Biochemist: The target is a resolvase/invertase-type recombinase catalytic domain-containing protein from Alphaproteobacteria.

Target sequence: MTRAAIYARYSSDRQRDASLEDQMRVCQDRAEREGWTVTTCFGDRAISGASLLRKGLQDLIAEATAGRIEIVLTEALDRLNRDQADVATIYKQLSFAGVRIVTLSEG

Starting nanobody: EVQLVESGGGQVETGGSLRLSCQASGSDFSKLSMAWFRQRPGKEREFVATISYRNNRTTYGSSVKGRFTISRDNAKSTVYLQMNSLKPEDTAVYYCYALSPYGQSWGQGTQVTVSS

This is the structural model for those sequences.
Amino acid sequence: MTRAAIYARYSSDRQRDASLEDQMRVCQDRAEREGWTVTTCFGDRAISGASLLRKGLQDLIAEATAGRIEIVLTEALDRLNRDQADVATIYKQLSFAGVRIVTLSEG
Amino acid sequence: EVQLVESGGGQVETGGSLRLSCQASGSDFSKLSMAWFRQRPGKEREFVATISYRNNRTTYGSSVKGRFTISRDNAKSTVYLQMNSLKPEDTAVYYCYALSPYGQSWGQGTQVTVSS
Repeated sequence: MTRAAIYARYSSDRQRDASLEDQMRVCQDRAEREGWTVTTCFGDRAISGASLLRKGLQDLIAEATAGRIEIVLTEALDRLNRDQADVATIYKQLSFAGVRIVTLSEG
Repeated sequence: EVQLVESGGGQVETGGSLRLSCQASGSDFSKLSMAWFRQRPGKEREFVATISYRNNRTTYGSSVKGRFTISRDNAKSTVYLQMNSLKPEDTAVYYCYALSPYGQSWGQGTQVTVSS
């Protein structure tokens, strides 16, 4: 049995606040096609005027390093981070933990 | 911090119905993404259903689609799971789940037992 966590990131725009549920829906649909079990979901939201730490991402990394998941499902890599150097670091951390990143844009 | 309290679990015969409730407190419920997960005996926790706070769009796991209905009542800060046509395979601890800008919250769970 393959365990997956969904990672979603959404803007503070009220129209885009609903995108969390949409991201959960499309990620759950992919997990069902692959036969993966979604065991949890993490997410982050940008708050205008203040920079929040990406607690959802930190919790995701902790889940992966604890060996509780094999797959991270996310809509696109830029949900994890827009800075390419930071994405590479996150990728290495997950890969070291044996966790594969799966994006919906890659099919 | 969001506090979640589930209720409505119990024992029911195959083909029966139950309605679970989850009351949220400690945050503005109208801005919470709400979901139900369950953990069947010897299995990992799995997704059951979610409902959007903005437009009440719903998503279901394939094993419960057509039998379970998630709904919410913002005035009561409560999310519901109506479970119909219950099967022994639905026996599980059902967990309420909320995601806010400040993190995720889980309830302590309510037991549902479906006897053959």

The structures and binding outcomes here are all predictions, with no experimental measurements behind them.

Numbering each chain sequentially, what happens if the binder changes isoleucine 51 to proline, arginine 54 to asparagine, threonine 59 to aspartate and serine 100 to leucine?

Structural biologist: That variant is computed to be unfavorable. Originally, binder Arg54 rests against target Arg14 and Asp17, and Thr59 against target Arg25, while the other two make little or no contact. Afterward, no reliable pose emerges, and no single substitution can be blamed.

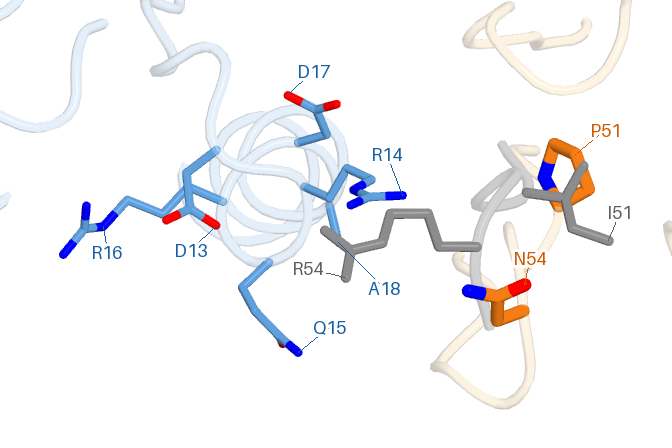
Arginine 54 to asparagine and isoleucine 51 to proline are overlaid on the earlier pose near target Arg14 and Asp17, with old side chains gray, new ones orange and target residues blue. In every panel, a dashed line is a polar contact in that particular model; a bond that most other predictions lack is treated as absent in the text.

Biochemist: What about arginine 57 to tyrosine with tyrosine 102 to lysine?

Structural biologist: The pair is expected to reduce affinity. Tyrosine cannot reproduce Arg57's salt bridge to target Asp22, and position 102, which grazes target Lys55, acquires a like charge. Either might explain why the pose becomes uncertain.

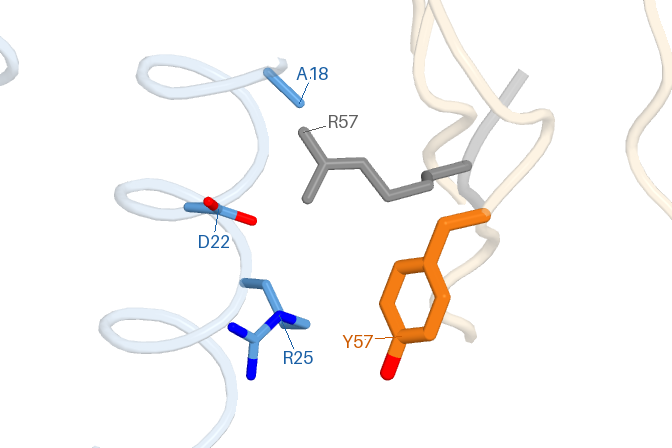
Arginine 57 to tyrosine is shown with target Ala18, Asp22 and Arg25.

Biochemist: And serine 33 to threonine, serine 52 to glycine, tyrosine 53 to arginine and arginine 54 to lysine?

Structural biologist: Together they are computed to be unfavorable. In the baseline, target Glu21 accepts a hydrogen bond from binder Ser33 and touches Ser52. Disturbing this cluster may be costly, but the variant cannot be placed reliably enough to tell.

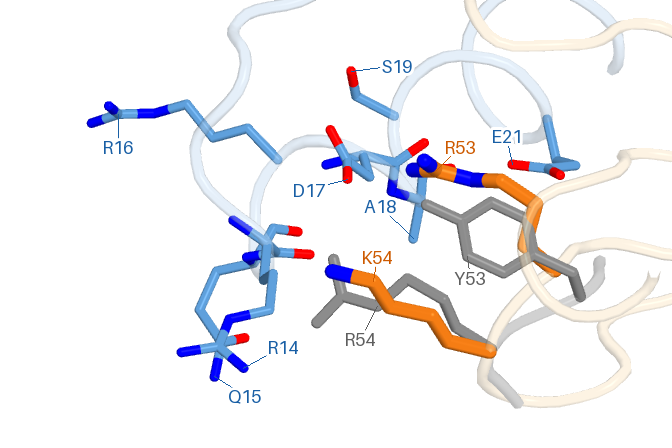
Arginine 54 to lysine and tyrosine 53 to arginine are overlaid on the earlier pose near target Arg14, Asp17 and Glu21.

Biochemist: How does tyrosine 97 to methionine fare alone?

Structural biologist: It is expected to reduce affinity. Tyr97, in CDR3, lies against target Cys41 and hydrogen-bonds to its backbone. Methionine has neither the ring nor the hydroxyl, which may be why no convincing complex forms.

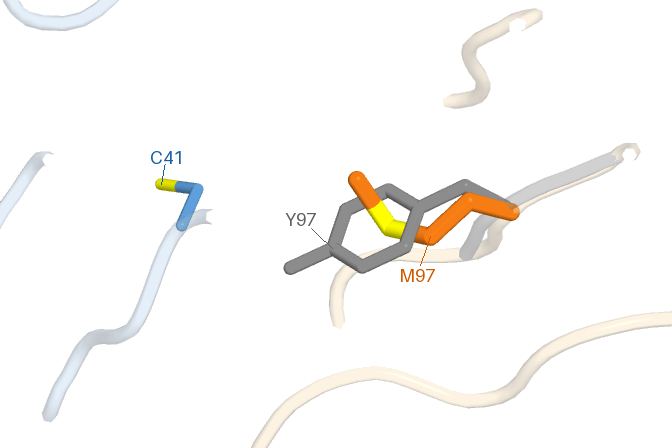
Tyrosine 97 to methionine is overlaid on the earlier pose beside target Cys41.

Biochemist: Suppose we change tyrosine 53 to histidine and leucine 99 to threonine?

Structural biologist: That is computed to be unfavorable, with no dependable pose. Binder Tyr53 only brushes the target, whereas Leu99 meets target Leu20 and Gly43. A shorter, polar threonine may cover that patch poorly, though histidine could also contribute.

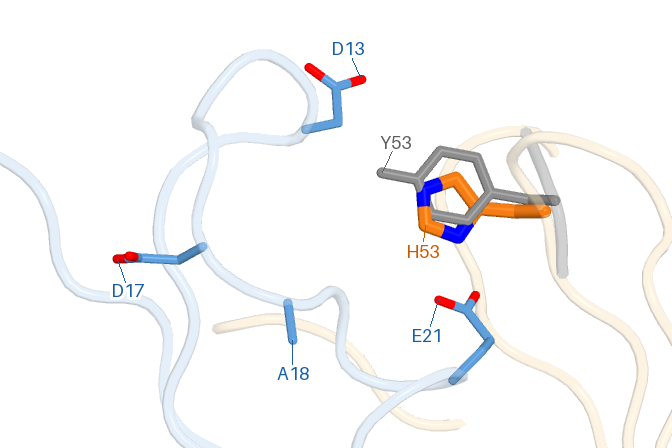
Tyrosine 53 to histidine appears near target Asp17 and Glu21.

Biochemist: What of serine 52 to threonine plus threonine 59 to valine?

Structural biologist: They are expected to reduce affinity. These CDR2 residues originally touch target Glu21 and Arg25, respectively. Adding a methyl group at one and replacing a hydroxyl at the other may suit those charged neighbors poorly, but the new contacts are uncertain.

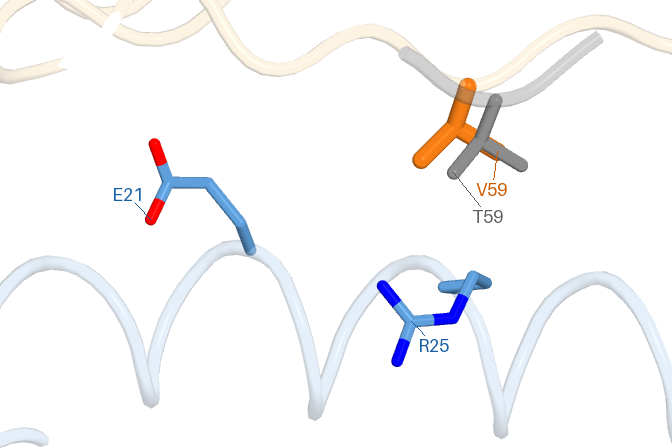
Threonine 59 to valine is shown with target Glu21 and Arg25.

Biochemist: Take threonine 50 to leucine, serine 52 to tyrosine, arginine 54 to threonine and tyrosine 97 to valine.

Structural biologist: This combination is computed to be unfavorable and has no trustworthy pose. It enlarges the binder residues beside target Met24 and Glu21, shortens the one reaching target Arg14 and Asp17, and removes the hydroxyl bonded to target Cys41. Their effects cannot be separated.

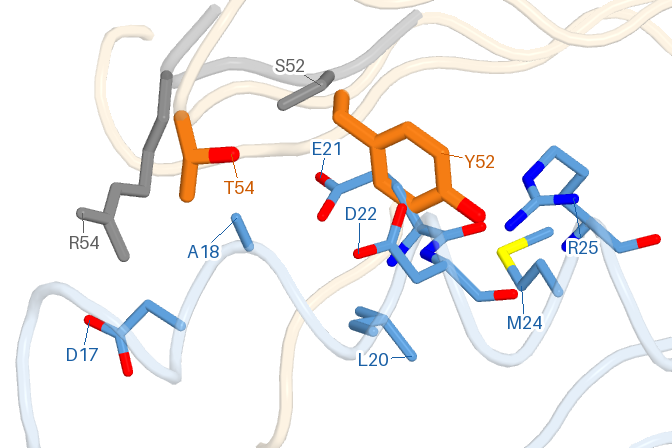
Arginine 54 to threonine and serine 52 to tyrosine are overlaid on the earlier pose near target Asp17, Glu21 and Met24.

Biochemist: And serine 52 to threonine by itself?

Structural biologist: Even that is expected to reduce affinity. Ser52 sits against target Glu21, and one extra methyl group leaves the pose unresolved, suggesting little room for branching.

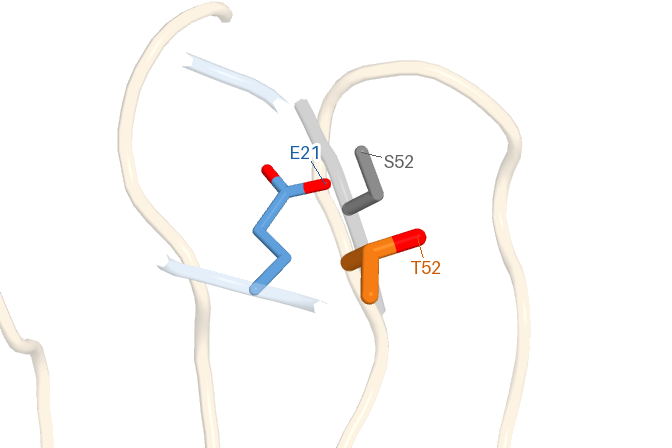
Serine 52 to threonine appears beside target Glu21.

Biochemist: What does serine 33 to lysine do in CDR1?

Structural biologist: It is computed to be unfavorable. Serine hydrogen-bonds to target Glu21, and although lysine could in principle pair with that acid, no reliable arrangement appears. Its charge may sit badly near target Leu20 and Met24.

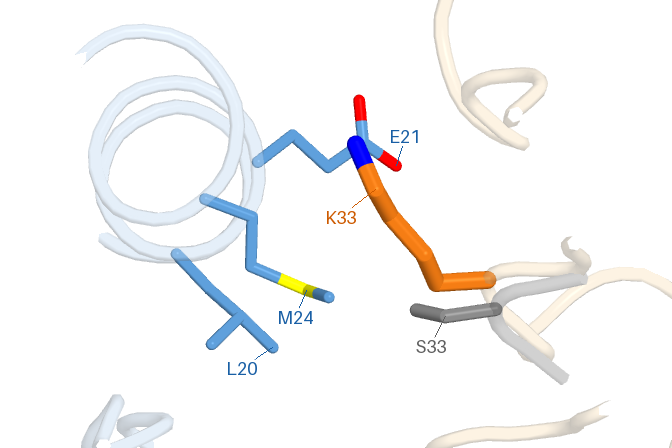
Serine 33 to lysine is shown with target Leu20, Glu21 and Met24.

Biochemist: How about serine 33 to tyrosine with tyrosine 102 to phenylalanine?

Structural biologist: This pair is expected to enhance affinity and becomes the baseline. Position 33 trades its hydrogen bond to target Glu21 for packing against target Met24, while binder Phe102 makes no lasting contact. Binder Arg57 also loses its salt bridge to target Asp22. The hydrophobic packing may outweigh those losses, though neither substitution is isolated.

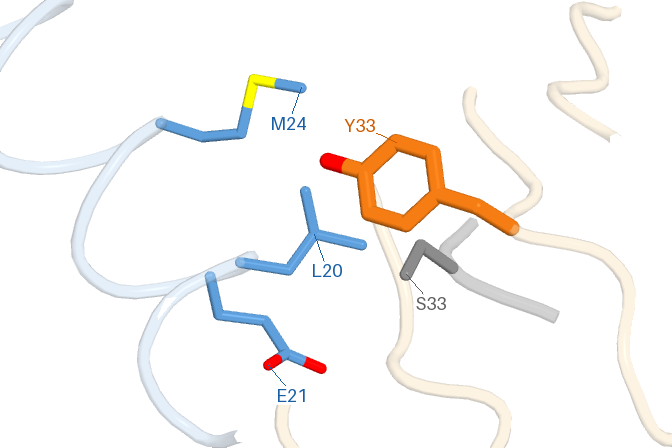
Serine 33 to tyrosine appears among target Leu20, Glu21 and Met24.

Biochemist: From that baseline, what about serine 52 to asparagine?

Structural biologist: It is computed to be strongly unfavorable. Ser52 now hydrogen-bonds to target Glu21, and the larger amide leaves no credible pose. As with threonine, crowding is plausible.

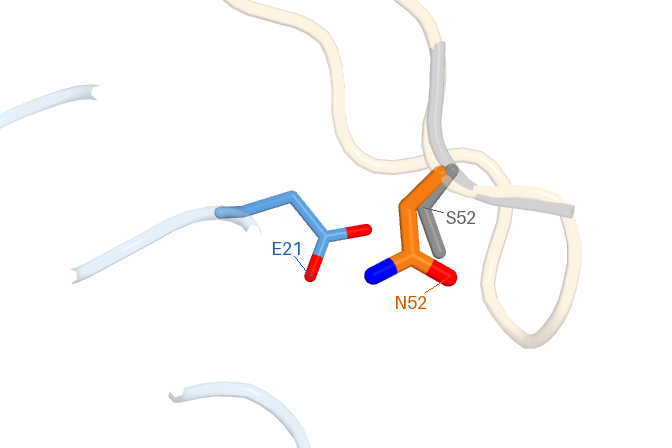
Serine 52 to asparagine is overlaid on the earlier pose beside target Glu21.

Biochemist: Consider serine 52 to proline, tyrosine 53 to isoleucine, arginine 54 to asparagine and glycine 103 to serine.

Structural biologist: These are expected to reduce affinity sharply. The binder gives up the hydroxyl bonded to target Glu21 and the arginine lying against target Arg14, while positions 53 and 103 have little or no contact to lose. CDR2 may be distorted, but the variant's placement is too uncertain to say.

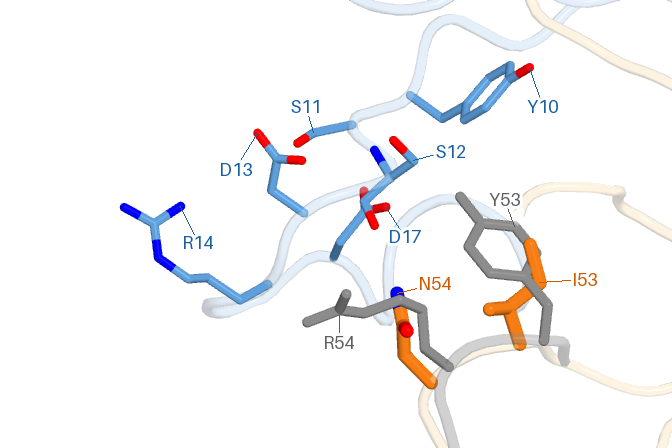
Tyrosine 53 to isoleucine and arginine 54 to asparagine are overlaid on the earlier pose near target Arg14 and Asp17.

Biochemist: What follows from phenylalanine 102 to glutamate?

Structural biologist: That substitution is computed to be favorable and is carried forward. Where phenylalanine has no stable partner, glutamate just reaches target Lys55, and binder Tyr33 gains contact with target Glu21. Attraction between opposite charges could help even without a salt bridge.

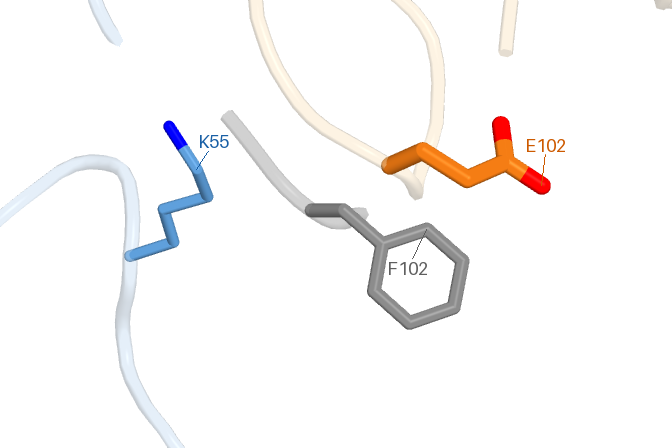
Phenylalanine 102 to glutamate is shown with target Lys55.

Biochemist: And tyrosine 53 to lysine?

Structural biologist: It is expected to reduce affinity greatly. Both residues touch target Glu21 and make a backbone hydrogen bond with it, so the local contacts do not explain this. Elsewhere, binder Ser52 loses its hydrogen bond to target Glu21, and binder Arg57 and Trp106 lose contact with target Arg25 and Thr40, respectively. Binder Phe47 gains packing against target Val38, so the interface may shift more widely.

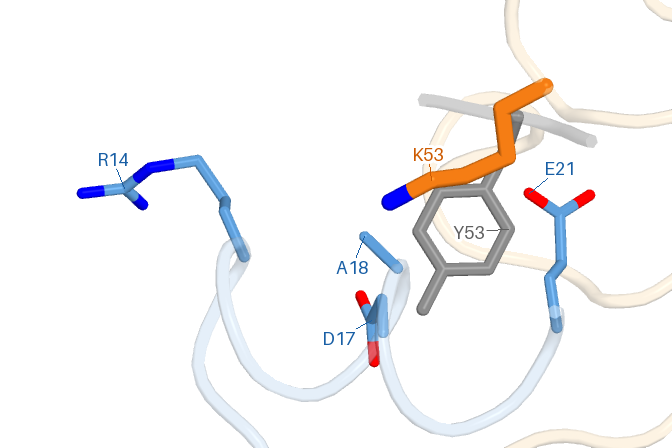
Tyrosine 53 to lysine appears near target Arg14, Asp17 and Glu21.

Biochemist: How does tyrosine 33 to threonine compare with the baseline?

Structural biologist: It is computed to be unfavorable. Tyrosine spans target Leu20, Glu21 and Met24, whereas threonine reaches only Glu21, so lost hydrophobic coverage is a likely cost. Binder Ser52 and Ser62 also lose hydrogen bonds to target Glu21 and Glu32, despite new packing by Ser52 and Thr59.

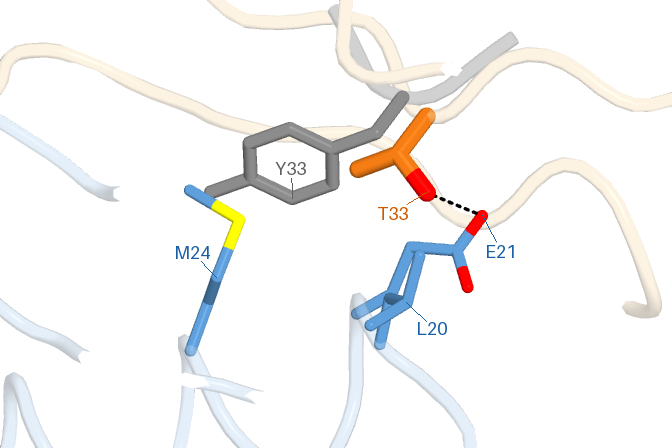
Tyrosine 33 to threonine is shown with target Leu20, Glu21 and Met24.

Biochemist: What about lysine 31 to glutamate, tyrosine 33 to threonine, tyrosine 53 to proline and proline 101 to aspartate?

Structural biologist: This variant is expected to enhance affinity, and all four substitutions enter the baseline. Asp101 forms a salt bridge with target Arg45, which proline merely rests against. Position 53 moves from target Glu21 to Asp17, Thr33 keeps only the contact with target Leu20, and position 31 still has no stable partner.

Binder Phe47, Thr50 and Arg57 gain packing against target Val38, Met24 and Glu21, respectively, while Ser52 loses its hydrogen bond and Arg57 leaves target Arg25. Since Thr33 alone is computed to be unfavorable, its companions presumably compensate or change its fit. The salt bridge is a plausible contributor, but it is not isolated.

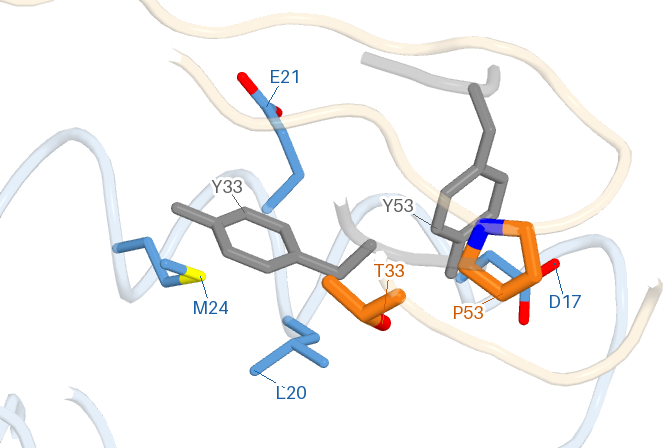
Tyrosine 33 to threonine and tyrosine 53 to proline appear with target Asp17, Leu20, Glu21 and Met24.

Biochemist: And threonine 50 to lysine?

Structural biologist: That is computed to be highly unfavorable. Thr50 nestles against target Met24, and with lysine the binder has no well-defined placement. A long, charged side chain probably fits poorly against that nonpolar residue.

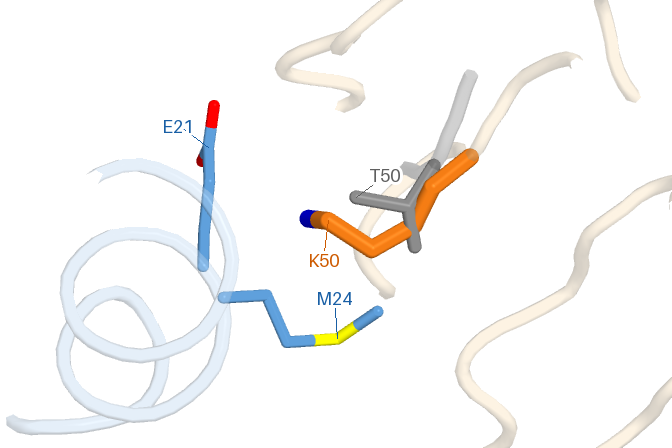
Threonine 50 to lysine is shown with target Glu21 and Met24.

Biochemist: Which design comes out best overall?

Structural biologist: The one carrying Glu31, Thr33, Pro53, Asp101 and Glu102. Its interface is confidently predicted, and together these substitutions are expected to enhance affinity greatly over the start.

Its sequence is: EVQLVESGGGQVETGGSLRLSCQASGSDFSELTMAWFRQRPGKEREFVATISPRNNRTTYGSSVKGRFTISRDNAKSTVYLQMNSLKPEDTAVYYCYALSDEGQSWGQGTQVTVSS

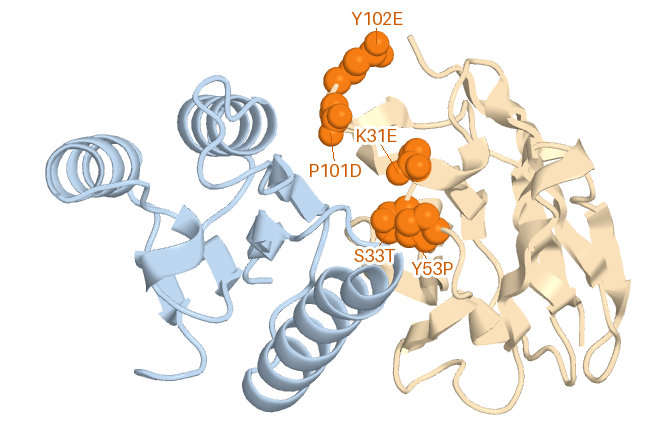
The final complex shows the target in pale blue and the binder in pale orange, with side chains that differ from the start as orange spheres.

Biochemist: So what does this target want from a binder?

Structural biologist: The predictions favor aromatic coverage of the target's strand from Val38 to Cys41. Binder Phe37, Phe47 and Trp106 pack there, Phe47 pairs backbones with target Val38, and Tyr97 hydrogen-bonds to target Cys41. Of these, only Tyr97 is probed by substitution.

Along the target's helix, they favor small residues at binder positions 50 and 52, and leucine at 99 against target Leu20. In the final model, binder Arg54 and Arg57 form salt bridges with target Asp17 and Asp22, while binder Thr59 and Ser62 hydrogen-bond to target Glu21 and Glu32. Position 33 depends on context, with tyrosine preferred to threonine as a single change, yet threonine present alongside Pro53 in the best design.

They also favor acidic residues at binder positions 101 and 102, facing target Arg45 and Lys55, with cleaner evidence for 102. They disfavor lysine at binder positions 33, 50 and 53, enlarging Ser52, and giving up Tyr97.